The target is the ribosome-associated translation inhibitor RaiA from Lentisphaerota.

Target sequence: MDIIVSARHFDLSEALKVQAENAAHAALDDLTLKISSVRVVLDIQKNVHKADVVVAIKNNLVSASAETVGDMNKSIVDALDKAGVQARKYLEKKQDHRDRDSIKEDAPAAE

Starting nanobody, numbered sequentially: QVQLVESGGGLVQPGRSLRLSCAASGYTISTALMAWYRQAPGKQRELVASIQDEGFLVYADSVKGRFTISRDNGKNTVYLQMNSLKPEDTAVYYCNVNLEDYWGQGTQVTVSS

All structures and outcomes here are computed predictions, not experimental measurements.

## Round 1

Problem: Should p.Thr31Glu + p.Leu33Phe, both in the binder's CDR1, be considered a predicted downgrade from the starting design?

Solution: Yes, a downgrade. Originally, Thr31 rests against target Arg8, and Leu33 against target Val54 and Leu61. The variant has no reliable pose, and this round cannot separate the two replacements.

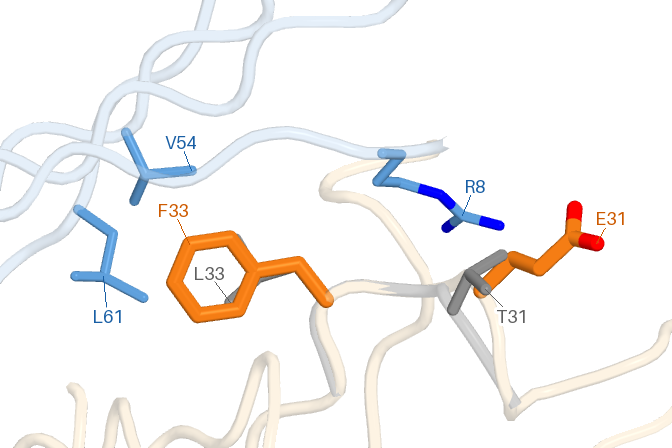
p.Thr31Glu + p.Leu33Phe, overlaid on the earlier pose near target Arg8, Val54 and Leu61, with old side chains gray, new ones orange and target residues blue. Throughout, dashed lines are the polar contacts of just the one model drawn; the discussion ignores those that don't recur across predictions.

## Round 2

Problem: For p.Thr31Glu alone, which way does predicted binding move?

Solution: Neither way appreciably, so the starting design stays. Glu31 turns the contact with target Arg8 into a salt bridge, but the cost of removing water from the charges may offset their attraction.

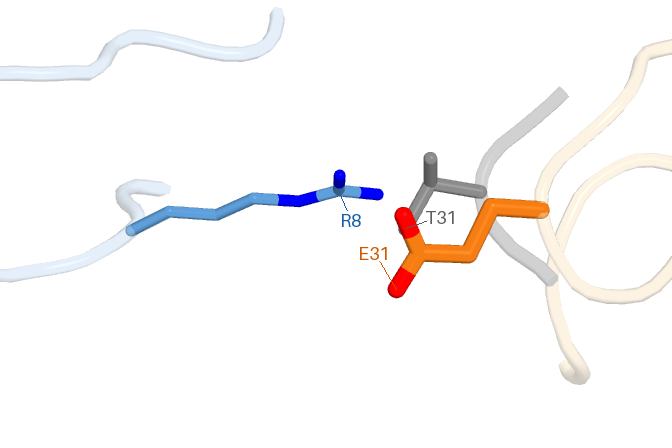
p.Thr31Glu beside target Arg8.

## Round 3

Problem: Does p.Leu33Phe + p.Gly55Asp, spanning CDR1 and CDR2, make the modelled association less stable?

Solution: Yes, it becomes less stable. Leu33 meets target Val54 and Leu61, while Gly55 only grazes target Ile4 and Arg39. The variant cannot be placed with confidence. Both setbacks so far share Phe33, making it a suspect.

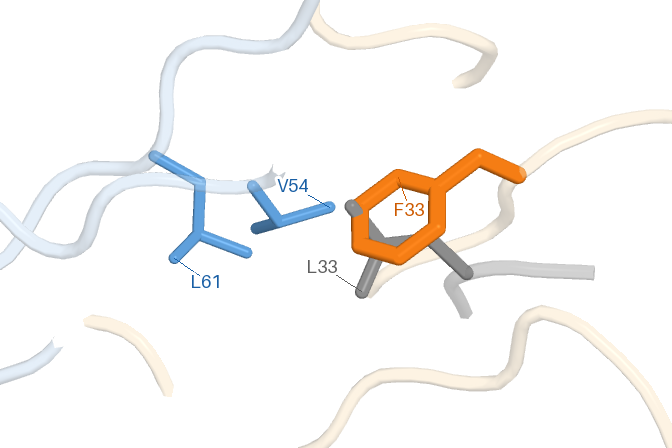
p.Leu33Phe with target Val54 and Leu61.

## Round 4

Problem: Would you expect p.Asp53Gln, in CDR2, to loosen the binder's hold?

Solution: Yes, the predicted hold loosens. Asp53 forms a salt bridge with target Arg39, which neutral glutamine cannot do. No dependable pose emerges, suggesting that this charge pair helps anchor the binder.

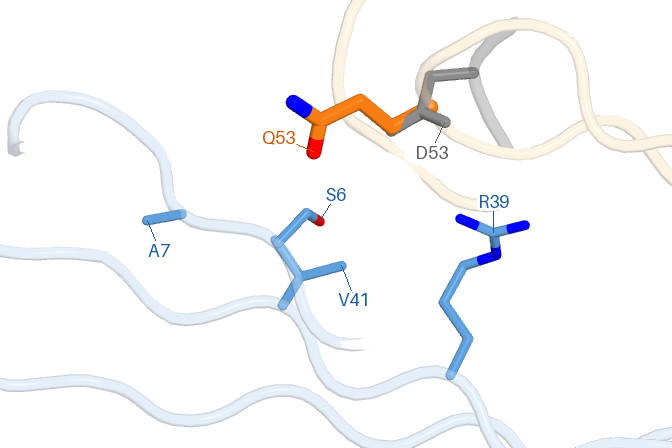
p.Asp53Gln near target Ser6, Ala7, Arg39 and Val41.

## Round 5

Problem: Is p.Leu33Phe by itself a predicted downgrade from the running best?

Solution: Yes, a downgrade, again with an uncertain pose. Leucine fits against target Val54 and Leu61. Phenylalanine is also hydrophobic, but its larger, rigid ring may not fit the interface as currently arranged.

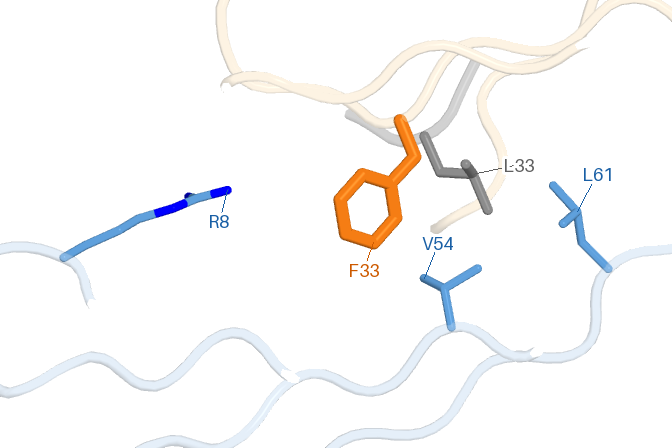
p.Leu33Phe near target Arg8, Val54 and Leu61.

## Round 6

Problem: In which direction does p.Gln52Asp + p.Leu99Val, in CDR2 and CDR3, shift predicted binding?

Solution: Downward, with no trustworthy pose. Gln52 brushes target Arg39 and Val54, and Leu99 lies against target Leu61, Val62 and Ser63. Shorter valine may lose that reach, or aspartate may sit poorly beside a nonpolar surface. The starting design remains the running best.

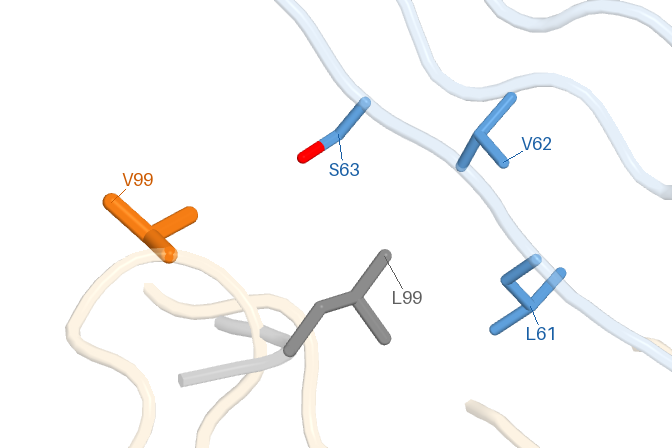
p.Leu99Val, overlaid on the earlier pose beside target Leu61, Val62 and Ser63.

## Round 7

Problem: Does p.Gly55Asp + p.Glu100Asp, in CDR2 and CDR3, destabilize the modelled complex?

Solution: No, it becomes more stable, and both replacements enter the running best. The pose shifts, yet Asp55 only skims target Ile4, and position 100 has no lasting target contact before or after. Direct contacts do not explain the gain.

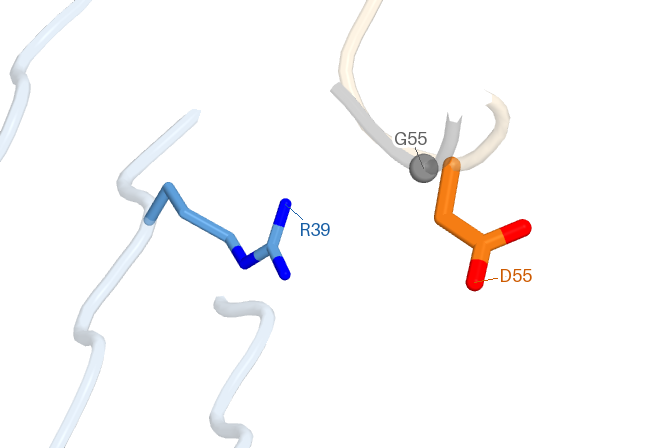
p.Gly55Asp near target Arg39.

## Round 8

Problem: Would you expect p.Gln52Leu + p.Asn98Pro, in CDR2 and CDR3, to loosen the hold?

Solution: No, the predicted hold tightens, and both are kept. Gln52 only brushed target Arg39, Val41 and Val54, whereas Leu52 nestles against Arg39, whose long stem offers nonpolar surface. Position 98 goes from grazing target Ser63 to resting on target Leu61, and proline may also stiffen the loop.

As the pose shifts, the binder gains a Thr31 backbone hydrogen bond to target Arg8, Phe56 packing against target Leu61, and an Asp61 salt bridge to target Lys58. Binder Leu47 and Val58 lose some packing.

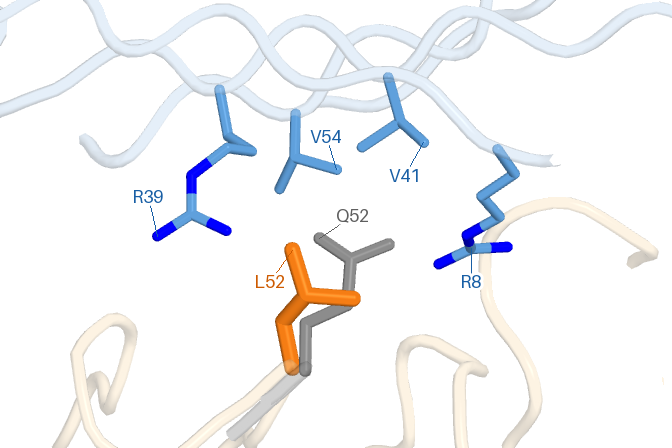
p.Gln52Leu among target Arg8, Arg39, Val41 and Val54.

## Round 9

Problem: Should p.Thr31Glu + p.Val58Ile, in CDR1 and CDR2, count as a predicted downgrade?

Solution: No, an upgrade, and both carry forward. Glu31 keeps the backbone hydrogen bond to target Arg8 and adds packing and a salt bridge. Ile58, one carbon larger, settles against target Ala56 and Leu61, which valine hardly reached. Binder Leu47 regains contact with that leucine, while Leu33 and Phe56 lose it. Glu31 made little difference earlier, but in another setting, so the credit cannot be divided.

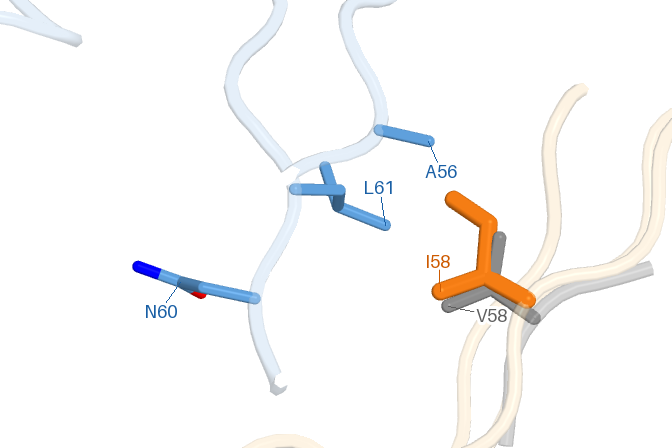
p.Val58Ile beside target Ala56, Asn60 and Leu61.

## Round 10

Problem: Which way does p.Ser50Phe, in CDR2, move predicted binding?

Solution: Sharply downward. Little Ser50 sits at the edge of target Leu61, and with phenylalanine no convincing pose remains. There is probably no room for a ring here.

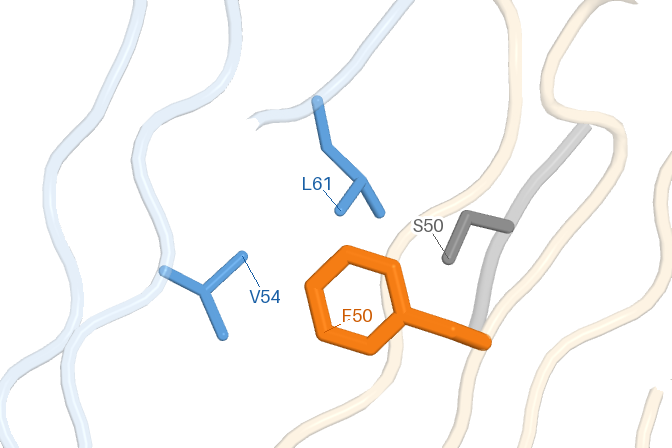
p.Ser50Phe near target Val54 and Leu61.

## Round 11

Problem: Does p.Leu33Phe, made on the present running best, leave the modelled association less stable?

Solution: No, it becomes more stable, and Phe33 is kept. Leu33 touched only target Val54, whereas the ring spans Arg39, Val41 and Val54. The pose shifts, and binder Tyr37 now hydrogen-bonds to target Asn60 and the Leu61 backbone, while binder Leu47 makes a backbone hydrogen bond with target Asn59. The binder gives up its Asp61 salt bridge and some packing by Glu31 and Ile58.

This same replacement hurt in round 5. The intervening changes presumably let the ring reach a surface that suits it.

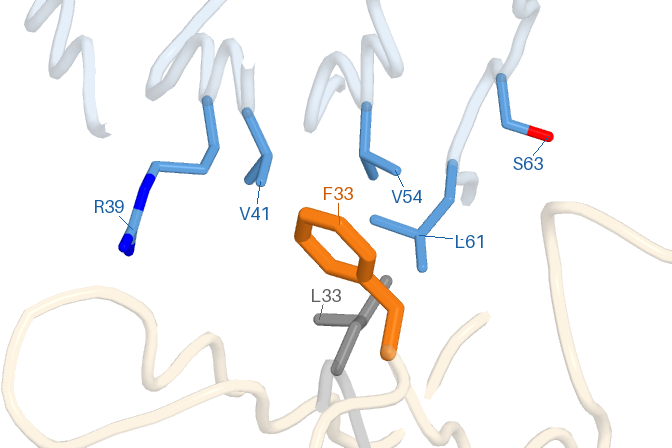
p.Leu33Phe among target Arg39, Val41, Val54, Leu61 and Ser63.

## Round 12

Problem: Would you expect p.Glu31Tyr, in CDR1, to loosen the hold?

Solution: Yes, the predicted hold loosens greatly. Glu31 engages target Arg8 through a backbone hydrogen bond and a salt bridge, while the tyrosine variant has no reliable pose. Since neutral threonine served earlier, bulk may matter as well as lost charge.

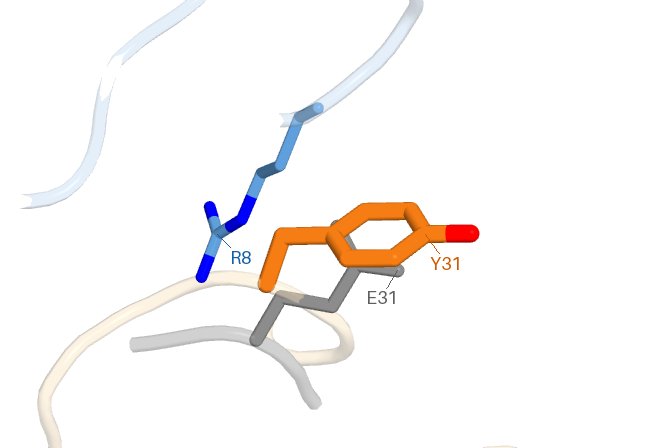
p.Glu31Tyr beside target Arg8.

## Round 13

Problem: Is p.Phe56Asp + p.Pro98Ala, in CDR2 and CDR3, a predicted downgrade from the running best?

Solution: Yes, a large one. Asp56 still touches target Arg39 and adds a salt bridge, but loses phenylalanine's contact with target Val54. Ala98 retains the backbone hydrogen bond to target Ser63 but leaves target Leu61. Binder Asp53 also loses its bridge to Arg39, and Ile58 its contact with target Ala56. The new charge pair seems merely to displace the old one while hydrophobic packing disappears.

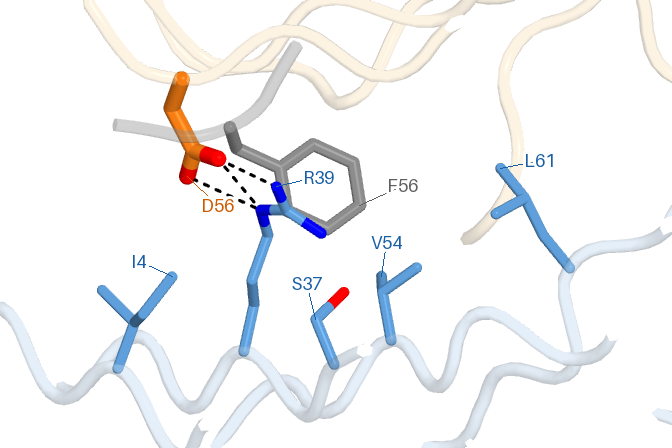
p.Phe56Asp among target Ile4, Ser37, Arg39, Val54 and Leu61.

## Round 14

Problem: For p.Phe33Met + p.Asp53Asn, in CDR1 and CDR2, which way does predicted binding go?

Solution: Steeply downward, leaving the pose unresolved. Flexible methionine replaces the ring covering target Arg39, Val41 and Val54, and asparagine removes the charge paired with Arg39. Either could be responsible, though the latter echoes round 4.

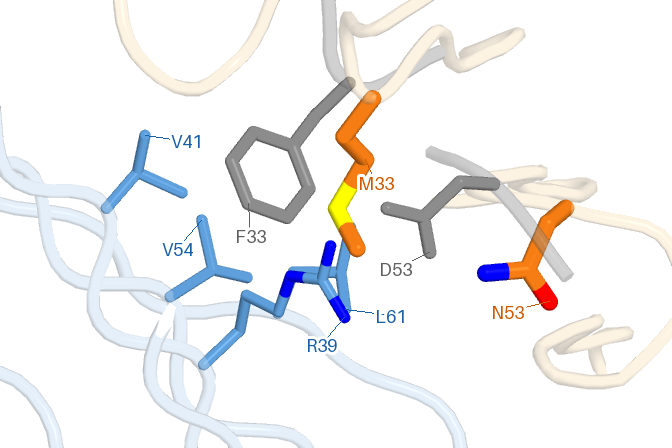
p.Phe33Met + p.Asp53Asn near target Arg39, Val41, Val54 and Leu61.

## Round 15

Problem: Does restoring glycine in CDR2 with p.Asp55Gly make the modelled association less stable?

Solution: Yes, much less stable. Asp55 only grazes target Ile4 and Arg39, Gly55 makes no steady contact, and binder Glu31 even regains packing against target Arg8. The contacts cannot account for so large a drop. Aspartate may help through longer-range attraction to Arg39, or by restraining the loop.

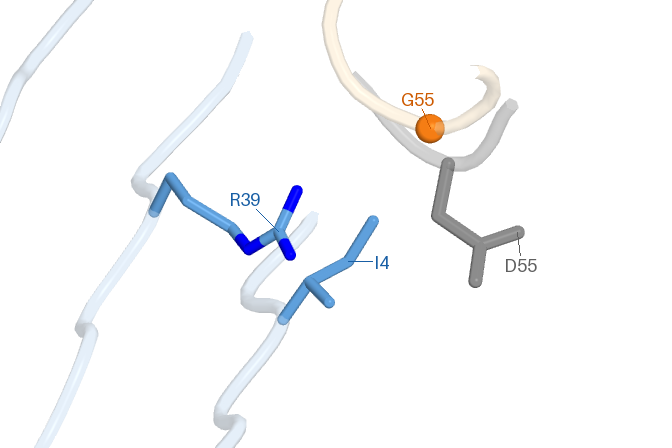
p.Asp55Gly near target Ile4 and Arg39.

## Round 16

Problem: Would you expect p.Leu52Gln, another CDR2 reversal, to loosen the hold?

Solution: Yes, the predicted hold loosens substantially. Gln52 exchanges leucine's packing against target Arg39 for a hydrogen bond to it. This single replacement suggests that covering the arginine is worth more here than adding a polar partner.

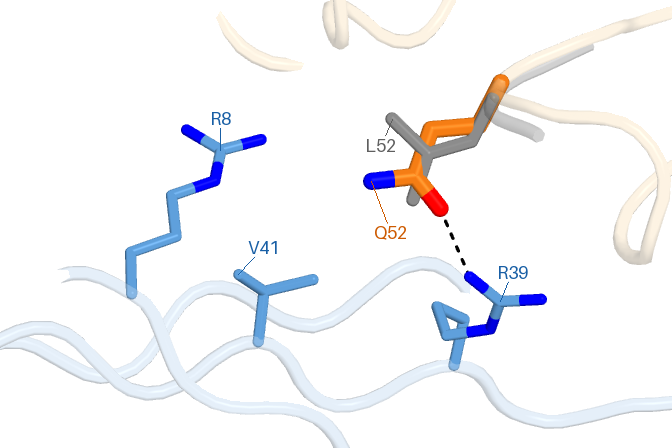
p.Leu52Gln near target Arg8, Arg39 and Val41.

## Round 17

Problem: Should p.Ser50Arg + p.Phe56Tyr, both in CDR2, be considered a predicted downgrade?

Solution: Yes, a severe one, with no credible pose. In the running best, Ser50 fits against target Leu61, and Phe56 against target Arg39 and Val54. Arginine brings bulk and charge to a seemingly tight spot, consistent with round 10, but tyrosine's added hydroxyl could also contribute.

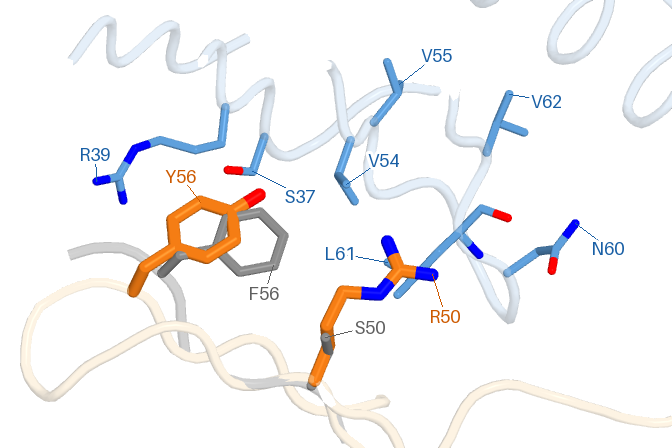
p.Ser50Arg + p.Phe56Tyr, overlaid on the earlier pose near target Arg39, Val54 and Leu61.

## What the predictions favor

The best design comes from round 11. It has a confidently modelled interface and is predicted to bind far better than the start.

Final sequence: QVQLVESGGGLVQPGRSLRLSCAASGYTISEAFMAWYRQAPGKQRELVASILDEDFLIYADSVKGRFTISRDNGKNTVYLQMNSLKPEDTAVYYCNVPLDDYWGQGTQVTVSS

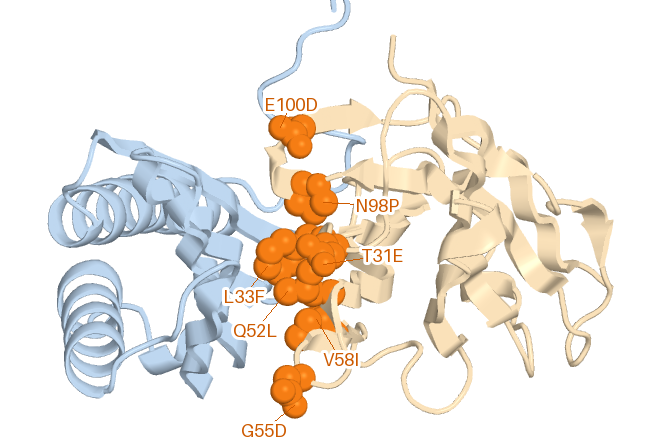
The final complex, with the target pale blue, the binder pale orange and side chains that differ from the start shown as orange spheres.

The predictions favor surrounding target Arg39 and the neighboring strand residues Val41 and Val54 with hydrophobic binder side chains: Phe33, Leu52 and Phe56. Phe33 pays off only after other positions have changed. Binder Asp53 supplies the salt bridge to Arg39, Asp55 helps despite minimal contact, and Glu31 pairs with target Arg8.

Along the target's stretch from Ala56 to Ser63, the models favor a small binder residue at 50 and nonpolar packing from Ile58, Pro98 and Leu99, although those three were never tested singly. Framework Tyr37 and Leu47 add hydrogen bonds.

The predictions argue against bulky side chains at binder positions 31 and 50, a neutral residue at 53, glycine at 55, and trading hydrophobic packing around target Arg39 for extra polar bonds.